Client: The site that interests me has a phenylalanine on a helix, right beside a run of acidic residues. It belongs to a CCR4-NOT transcription complex subunit 3 like protein from Protostomia, and the binder is an antibody Fv.

The target, possibly a single domain, is: MQIRREIERCLKKVSEGVETFEDIWQKVHNATNTNQKEKYEADLKKEIKKLQRLRDQIKTWMASIKN

The starting design is: VH: QVQLVQSGAEVKKPGSSVKVSCKASGGSLSNSRVSWVRQAPGQGLEWMGWISVRRGRTNYAQKFQGRVIITADESSNTAYMELNSLKSEDTAVYYCAKEDFDFTISDGLIIYRYLAIWGQGTMVTVSS VL: DIVLTQTPLSLPVSLGDQASISCRSSQSLLDGGGNNYLHWYLQKPGQSPKLLIYKASSRASGVPDRFSGSGSGTDFTLKISRVEAEDLGVYFCSQDDQYPPYTFGAGTKLELK

Backbone model:
Amino acid sequence: MQIRREIERCLKKVSEGVETFEDIWQKVHNATNTNQKEKYEADLKKEIKKLQRLRDQIKTWMASIKN
Amino acid sequence: QVQLVQSGAEVKKPGSSVKVSCKASGGSLSNSRVSWVRQAPGQGLEWMGWISVRRGRTNYAQKFQGRVIITADESSNTAYMELNSLKSEDTAVYYCAKEDFDFTISDGLIIYRYLAIWGQGTMVTVSS
Amino acid sequence: DIVLTQTPLSLPVSLGDQASISCRSSQSLLDGGGNNYLHWYLQKPGQSPKLLIYKASSRASGVPDRFSGSGSGTDFTLKISRVEAEDLGVYFCSQDDQYPPYTFGAGTKLELK
């Protein structure tokens, strides 16, 4: 029961993270100078790592429910 | 389980407008995109646009740009689609659908979006 | 826009038959991770569409294993190993590769002989 609520909380964070990623991706596309573009690209990498951690956490919890 | 319930059927005259509502229950639309898809009688499916509910950002198919307005009210958990300057060829069933997604991390982030939950549809008939 | 061409447009069957529906894309839908931007929906008579298959071969929750999707790139197939009455309706393929718009095939009507 409590793990189920944590999974739902993480899924909401994944949804928000995907929207954040797409917003930043648009900024990379619209960037007019190299320094700005590089900053946004670094921000994208941070969002990808955040999404990776959330997915790994969900996988761990899903595995524990299986038993 | 999220369910989408749409407003009732409408009969409209050419040149008028229609606004269809799509209310979600059993879950929030706030972190979701809602798409609108129509189906003319005996025809296939045609995507009209989406809204990112919390962010309020929209994207419209070029065919409907200038005629369609997609909005959402986060507090009422409801999305709306308004189609202006109606013509007889706009006669169709209009569906709302909540997007679901998956992603893969490969050379970057790859996102897959598909229409997981659909409303029951709203028939809009445009006739003289 | 990416054009999806479905064949056949009408597929008459008897219950218990195997059914096979093709979807061909005007451009490759294969991504850099080995997955495809191709999804399948079923619209039963008088109902809204319902997701069956996503990413070419992954079954949506609650979809029986008699449904299988296969293919990659430009050629995709939906198979039903043993048709049941509840499987009758119109099958659509769709794609989300070109953002936007999403596009759909014209549909394949699975109906009794």

Consultant: That is F21, which forms a hydrophobic patch with V14, V18, I48 and L51, next to the acidic E16, E19, E22 and D23. Target residues have no prefix, while H: and L: mark the binder's heavy and light chains, each numbered sequentially. All the complexes are computed models, so every binding outcome is a prediction too.

At the start, CDR-H3 covers the hydrophobic patch, and H:R33, H:R55, H:R57 and H:R113 form salt bridges with the acids. This design is our first template, the running best on which each variant is built.

Client: What does H:F101R/H:R113G do?

Consultant: Both sit in CDR-H3, where H:F101 rests against V14, S15 and V18, and H:R113 pairs with E19 and E22. The result is a large predicted loss, so the template stays. The model cannot place this variant reliably. Giving up aromatic packing and salt bridges together probably costs too much, though their shares cannot be separated.

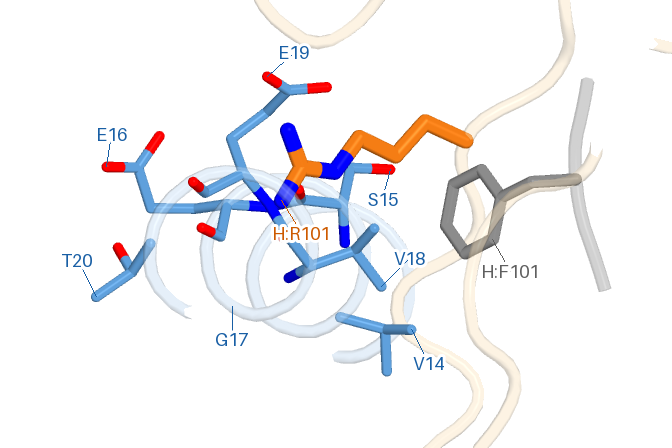
H:F101R is laid onto the template's pose near V14, S15 and V18, with the old side chain gray, the new one orange and target residues blue. Here and below, any dashes link polar atoms that lie close in one sampled model; only those that persist from model to model count as bonds in the text.

Client: And H:F101Y/H:F103L?

Consultant: This changes the same ring along with H:F103, which lies against V14, L51 and R55 and has a backbone hydrogen bond to R55. Predicted binding is about the same, and neither mutation is kept. The tyrosine holds on to S15 and V18, while the leucine only grazes V14 and V18. R55 loses its salt bridge with H:D102 but gains contact with H:I105, which may compensate.

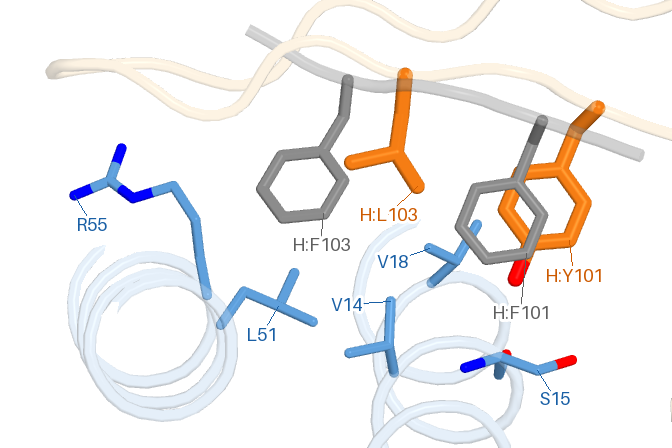
H:F101Y and H:F103L are shown with V14, S15, V18, L51 and R55.

Client: How about H:N31D/H:I105V?

Consultant: H:N31 in CDR-H1 touches S15, and H:I105 in CDR-H3 touches I48 and Q52. The prediction is essentially unchanged, as is the template. Valine keeps both of the isoleucine's partners. The aspartate sits near E16, where like charges should repel, but no net penalty shows.

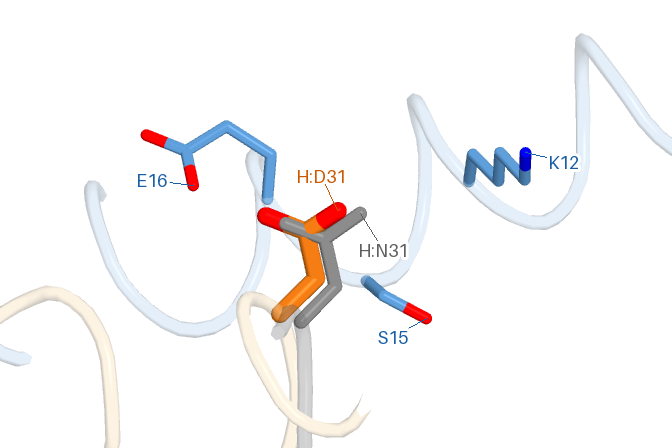
H:N31D appears beside K12, S15 and E16.

Client: What happens with H:N31L/L:Y99S?

Consultant: H:N31 again starts on S15, while L:Y99 in CDR-L3 has no lasting contact with the target. This variant is predicted to bind better and becomes the template. The leucine leans on K12, plausibly on the lysine's hydrocarbon stem, and the serine makes no stable contact. The new packing may explain the gain, but an indirect light-chain effect is also possible.

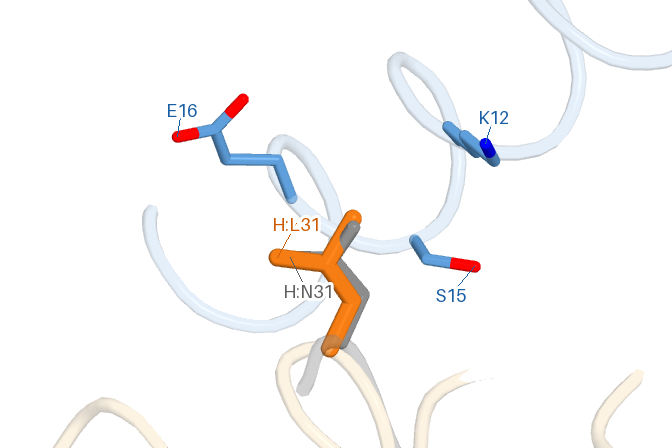
H:N31L is drawn with K12, S15 and E16.

Client: What about H:T104A/H:L109Y/H:I111L?

Consultant: All are in CDR-H3. H:T104 just brushes R55, H:L109 nestles among F21, I48 and L51, and H:I111 meets V18, F21 and E22. Predicted binding is far weaker, and the mutations are dropped. No dependable pose emerges. A bulky, partly polar tyrosine and a differently branched neighbor may fit poorly around F21.

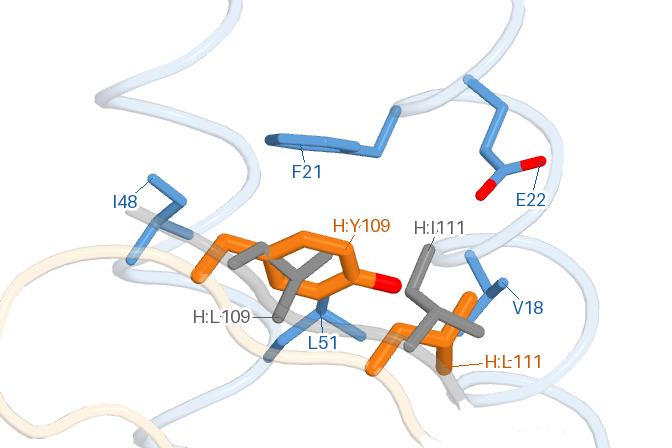
H:L109Y and H:I111L are shown among V18, F21, E22, I48 and L51.

Client: And H:L109V/H:R113H?

Consultant: These shorten the leucine on F21, I48 and L51 and replace the arginine paired with E19 and E22. By the model, the variant is much less likely to bind, so the template stands. There is no trustworthy pose to inspect. Histidine is mostly neutral, so lost charge pairing could contribute in this setting.

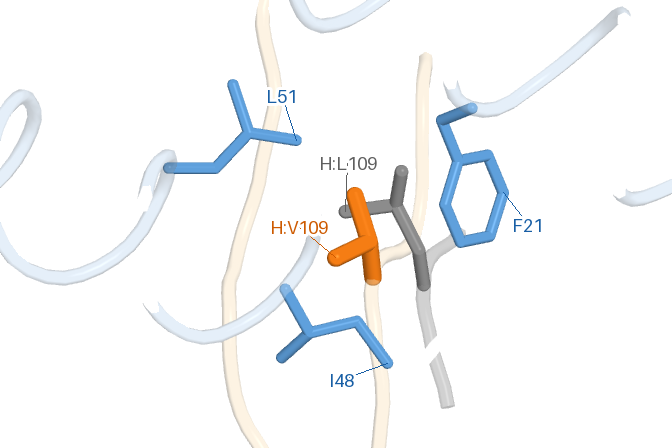
H:L109V appears with F21, I48 and L51.

Client: What of H:S52Y/H:L109V/H:R113H?

Consultant: That is the same pair plus a mutation in CDR-H2, where H:S52 now hardly reaches E19. It gives a predicted gain, and all three mutations enter the template. The tyrosine lies against E16 and E19 and hydrogen-bonds to E16. H:V109 keeps the leucine's partners, and H:H113 rests on E22 with a hydrogen bond, although H:R33, H:R55 and H:R57 each give up a salt bridge.

Only H:S52Y separates this variant from the previous one, so it accounts for the reversal. Its ring probably supplies a foothold on the helix that serine is too small to provide.

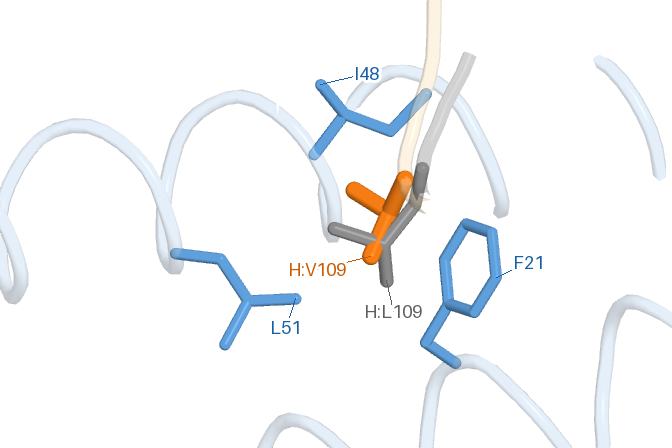
H:L109V in this variant is drawn beside F21, I48 and L51.

Client: How does H:I111V/L:D96S fare?

Consultant: H:I111 contacts V18, F21 and E22, whereas L:D96 in CDR-L3 has no regular target partner. Predicted binding is stronger, making this the template. Valine keeps V18 and E22 but leaves F21, and the serine finds no partner either. The contacts do not explain the gain, though removing a negative charge could help against an acidic site.

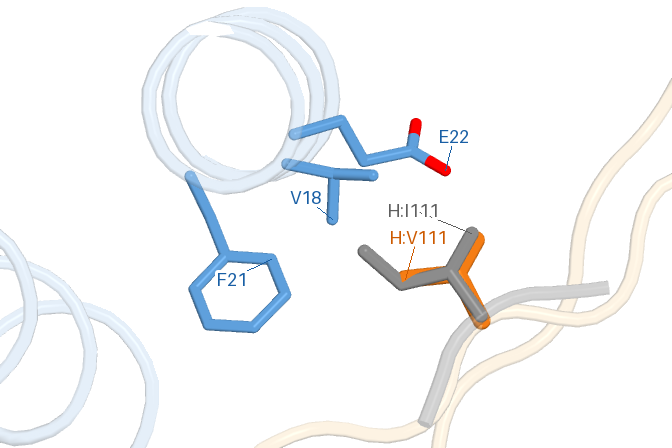
H:I111V is shown with V18, F21 and E22.

Client: And H:L31W/H:R55F/H:V109F?

Consultant: H:L31 currently touches K12 and E16. H:R55 in CDR-H2 pairs with E16, lies along E19 and T20, and hydrogen-bonds to T20. H:V109 sits on F21, I48 and L51. The variant is predicted to bind worse and is set aside.

The tryptophan adds hydrogen bonds to S15 and E16, and H:F109 also reaches V18. However, H:F55 lies against E16 and E19 with no charge to offer, and H:Y52 loses E16. The added bulk apparently fails to repay the lost polar interactions.

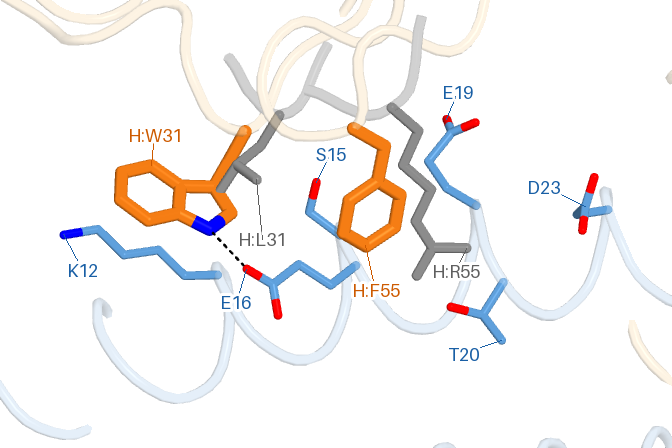
H:L31W and H:R55F appear with K12, S15, E16, E19, T20 and D23.

Client: What does H:Y52S/L:S99Y do?

Consultant: It restores two starting residues, replacing the tyrosine on E16 and E19 and a serine without stable contacts. The predicted loss is large, so the template is retained. H:S52 hydrogen-bonds to E19 and L:Y99 touches W25, while H:R55 loses its salt bridge to E16 and H:R57 gains one to D23. Given its earlier effect, the missing H:Y52 ring is the likelier cause.

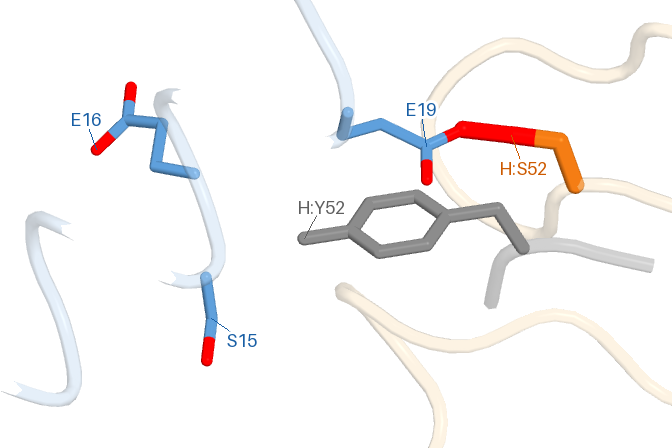
H:Y52S is drawn near S15, E16 and E19.

Client: How about H:F103V/L:D97N/L:Q98G?

Consultant: H:F103 now covers V14, V18 and R55. In CDR-L3, L:Q98 touches W25 and L:D97 has no consistent contact. By the model, this variant is more likely to bind, and it takes over as the template.

The valine touches only V18, and neither new light-chain residue engages the target. Backbone hydrogen bonds appear from H:I105 to R55 and from H:S106 to Q52, while E16 exchanges H:Y52 and H:R55 for a salt bridge with H:R54. A smaller side chain may let CDR-H3 settle differently, and another negative charge is gone, but no single mutation can take the credit.

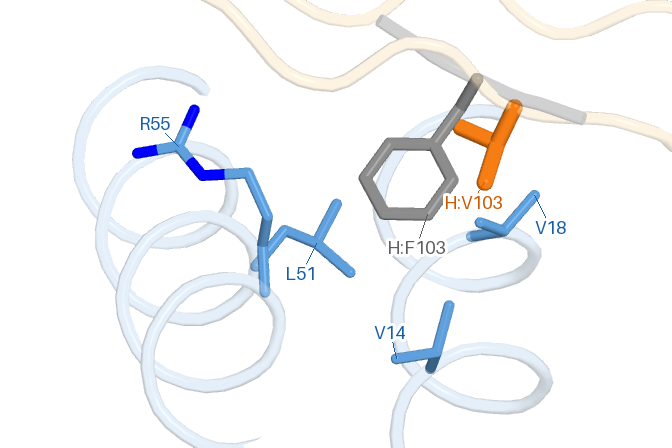
H:F103V is shown with V14, V18, L51 and R55.

Client: And H:I105E/H:D107Q?

Consultant: Besides its backbone bond, H:I105 presses against L51, Q52 and R55. Its loop neighbor H:D107 only skims I48 and Q52. The variant is predicted to bind far worse and is discarded. Its placement is uncertain, but a carboxylate against hydrophobic L51 would plausibly be costly.

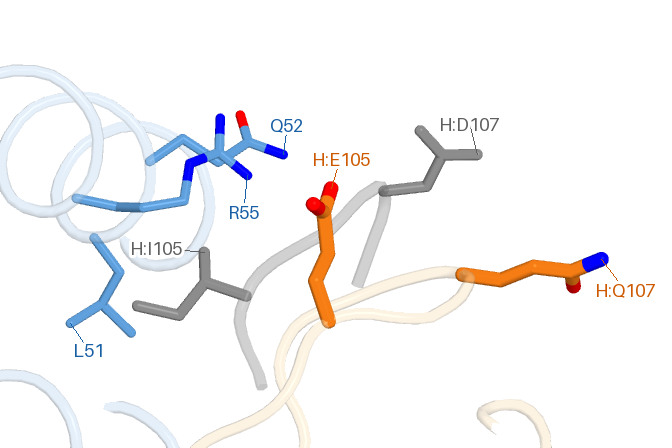
H:I105E and H:D107Q are laid onto the template's pose near L51, Q52 and R55.

Client: What happens with H:G108E/L:N35D/L:S58N?

Consultant: These lie in CDR-H3, CDR-L1 and CDR-L2 respectively, and none holds a target contact. Predicted binding stays about level, so the template remains. The replacements make no lasting contacts either, which may be why the added acids are tolerated.

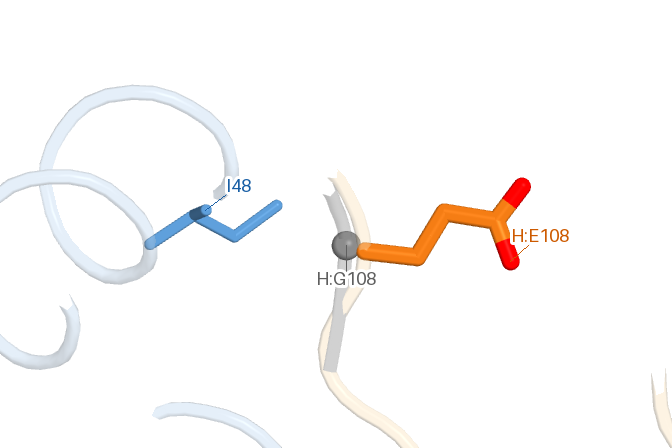
H:G108E is drawn with I48.

Client: What about L:S58N/L:P100L?

Consultant: Neither L:S58 nor the CDR-L3 proline engages the target steadily. There is no appreciable predicted change, and the pair is not adopted. L:S99 picks up W25, but the new residues find no partners, suggesting that these positions are peripheral.

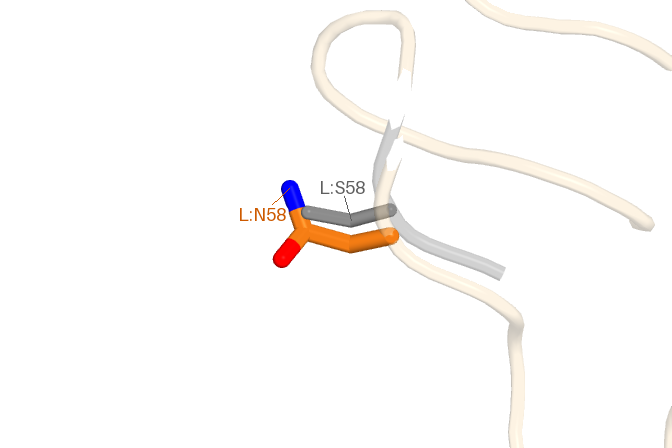
L:S58N is shown with no target residue close enough to draw.

Client: And H:Y52S/H:V109I?

Consultant: H:Y52 now rests on E19 alone, and H:V109 on F21, I48 and L51. Predicted binding is weaker, so the template holds. Isoleucine keeps the same partners and serine hydrogen-bonds to E19, but the salt bridges from H:R54 to E16 and H:R57 to E19 disappear. The tyrosine may help position those arginines, although the isoleucine could share the blame.

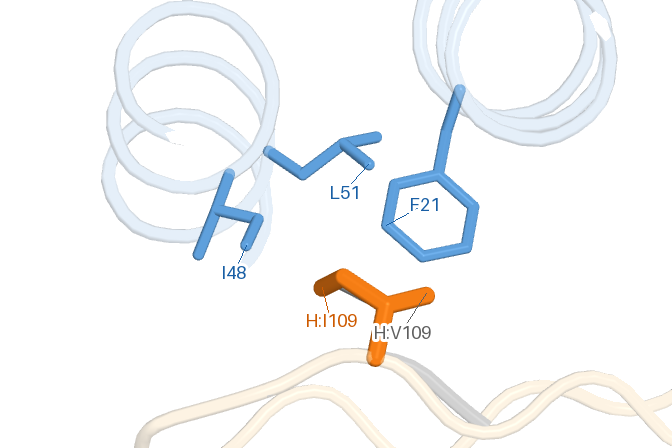
H:V109I appears beside F21, I48 and L51.

Client: Which design comes out best overall?

Consultant: The current template, which is predicted to bind far better than the start and has a confidently modelled interface. It carries H:N31L/H:S52Y/H:F103V/H:L109V/H:I111V/H:R113H and L:D96S/L:D97N/L:Q98G/L:Y99S.

Its sequence is: VH: QVQLVQSGAEVKKPGSSVKVSCKASGGSLSLSRVSWVRQAPGQGLEWMGWIYVRRGRTNYAQKFQGRVIITADESSNTAYMELNSLKSEDTAVYYCAKEDFDVTISDGVIVYHYLAIWGQGTMVTVSS VL: DIVLTQTPLSLPVSLGDQASISCRSSQSLLDGGGNNYLHWYLQKPGQSPKLLIYKASSRASGVPDRFSGSGSGTDFTLKISRVEAEDLGVYFCSQSNGSPPYTFGAGTKLELK

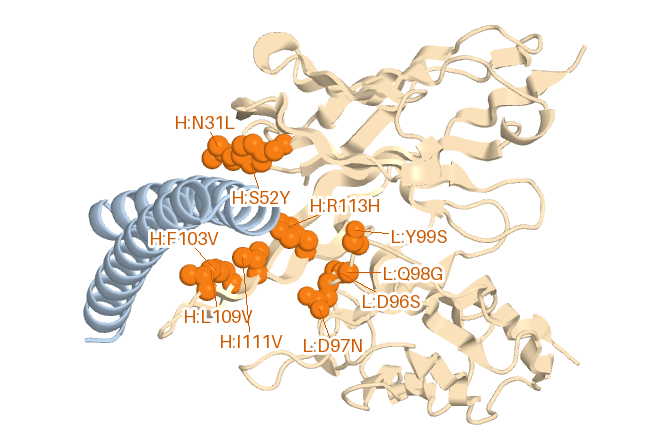
The whole final complex has the target in pale blue, the binder in pale orange and the side chains that differ from the start as orange spheres.

Client: So what does this target want from a binder?

Consultant: The predictions favor a heavy chain that serves both halves of the site. On the hydrophobic half, they favor an aromatic ring at H:101 over S15 and V18, with modest aliphatic side chains at H:103, H:105, H:109 and H:111 covering V18, F21, I48 and L51. On the acidic half, they favor tyrosine at H:52 against E19, the best-supported single choice, surrounded by arginines at H:33, H:54, H:55 and H:57. H:L31 covers K12 and E16, and H:113 offers E22 a polar partner, with histidine faring well only alongside H:Y52.

The changes to avoid are less certain, because they come in combinations: charge at H:101 or H:105, aromatic bulk at H:109, phenylalanine at H:55, glycine at H:113 and a return to serine at H:52.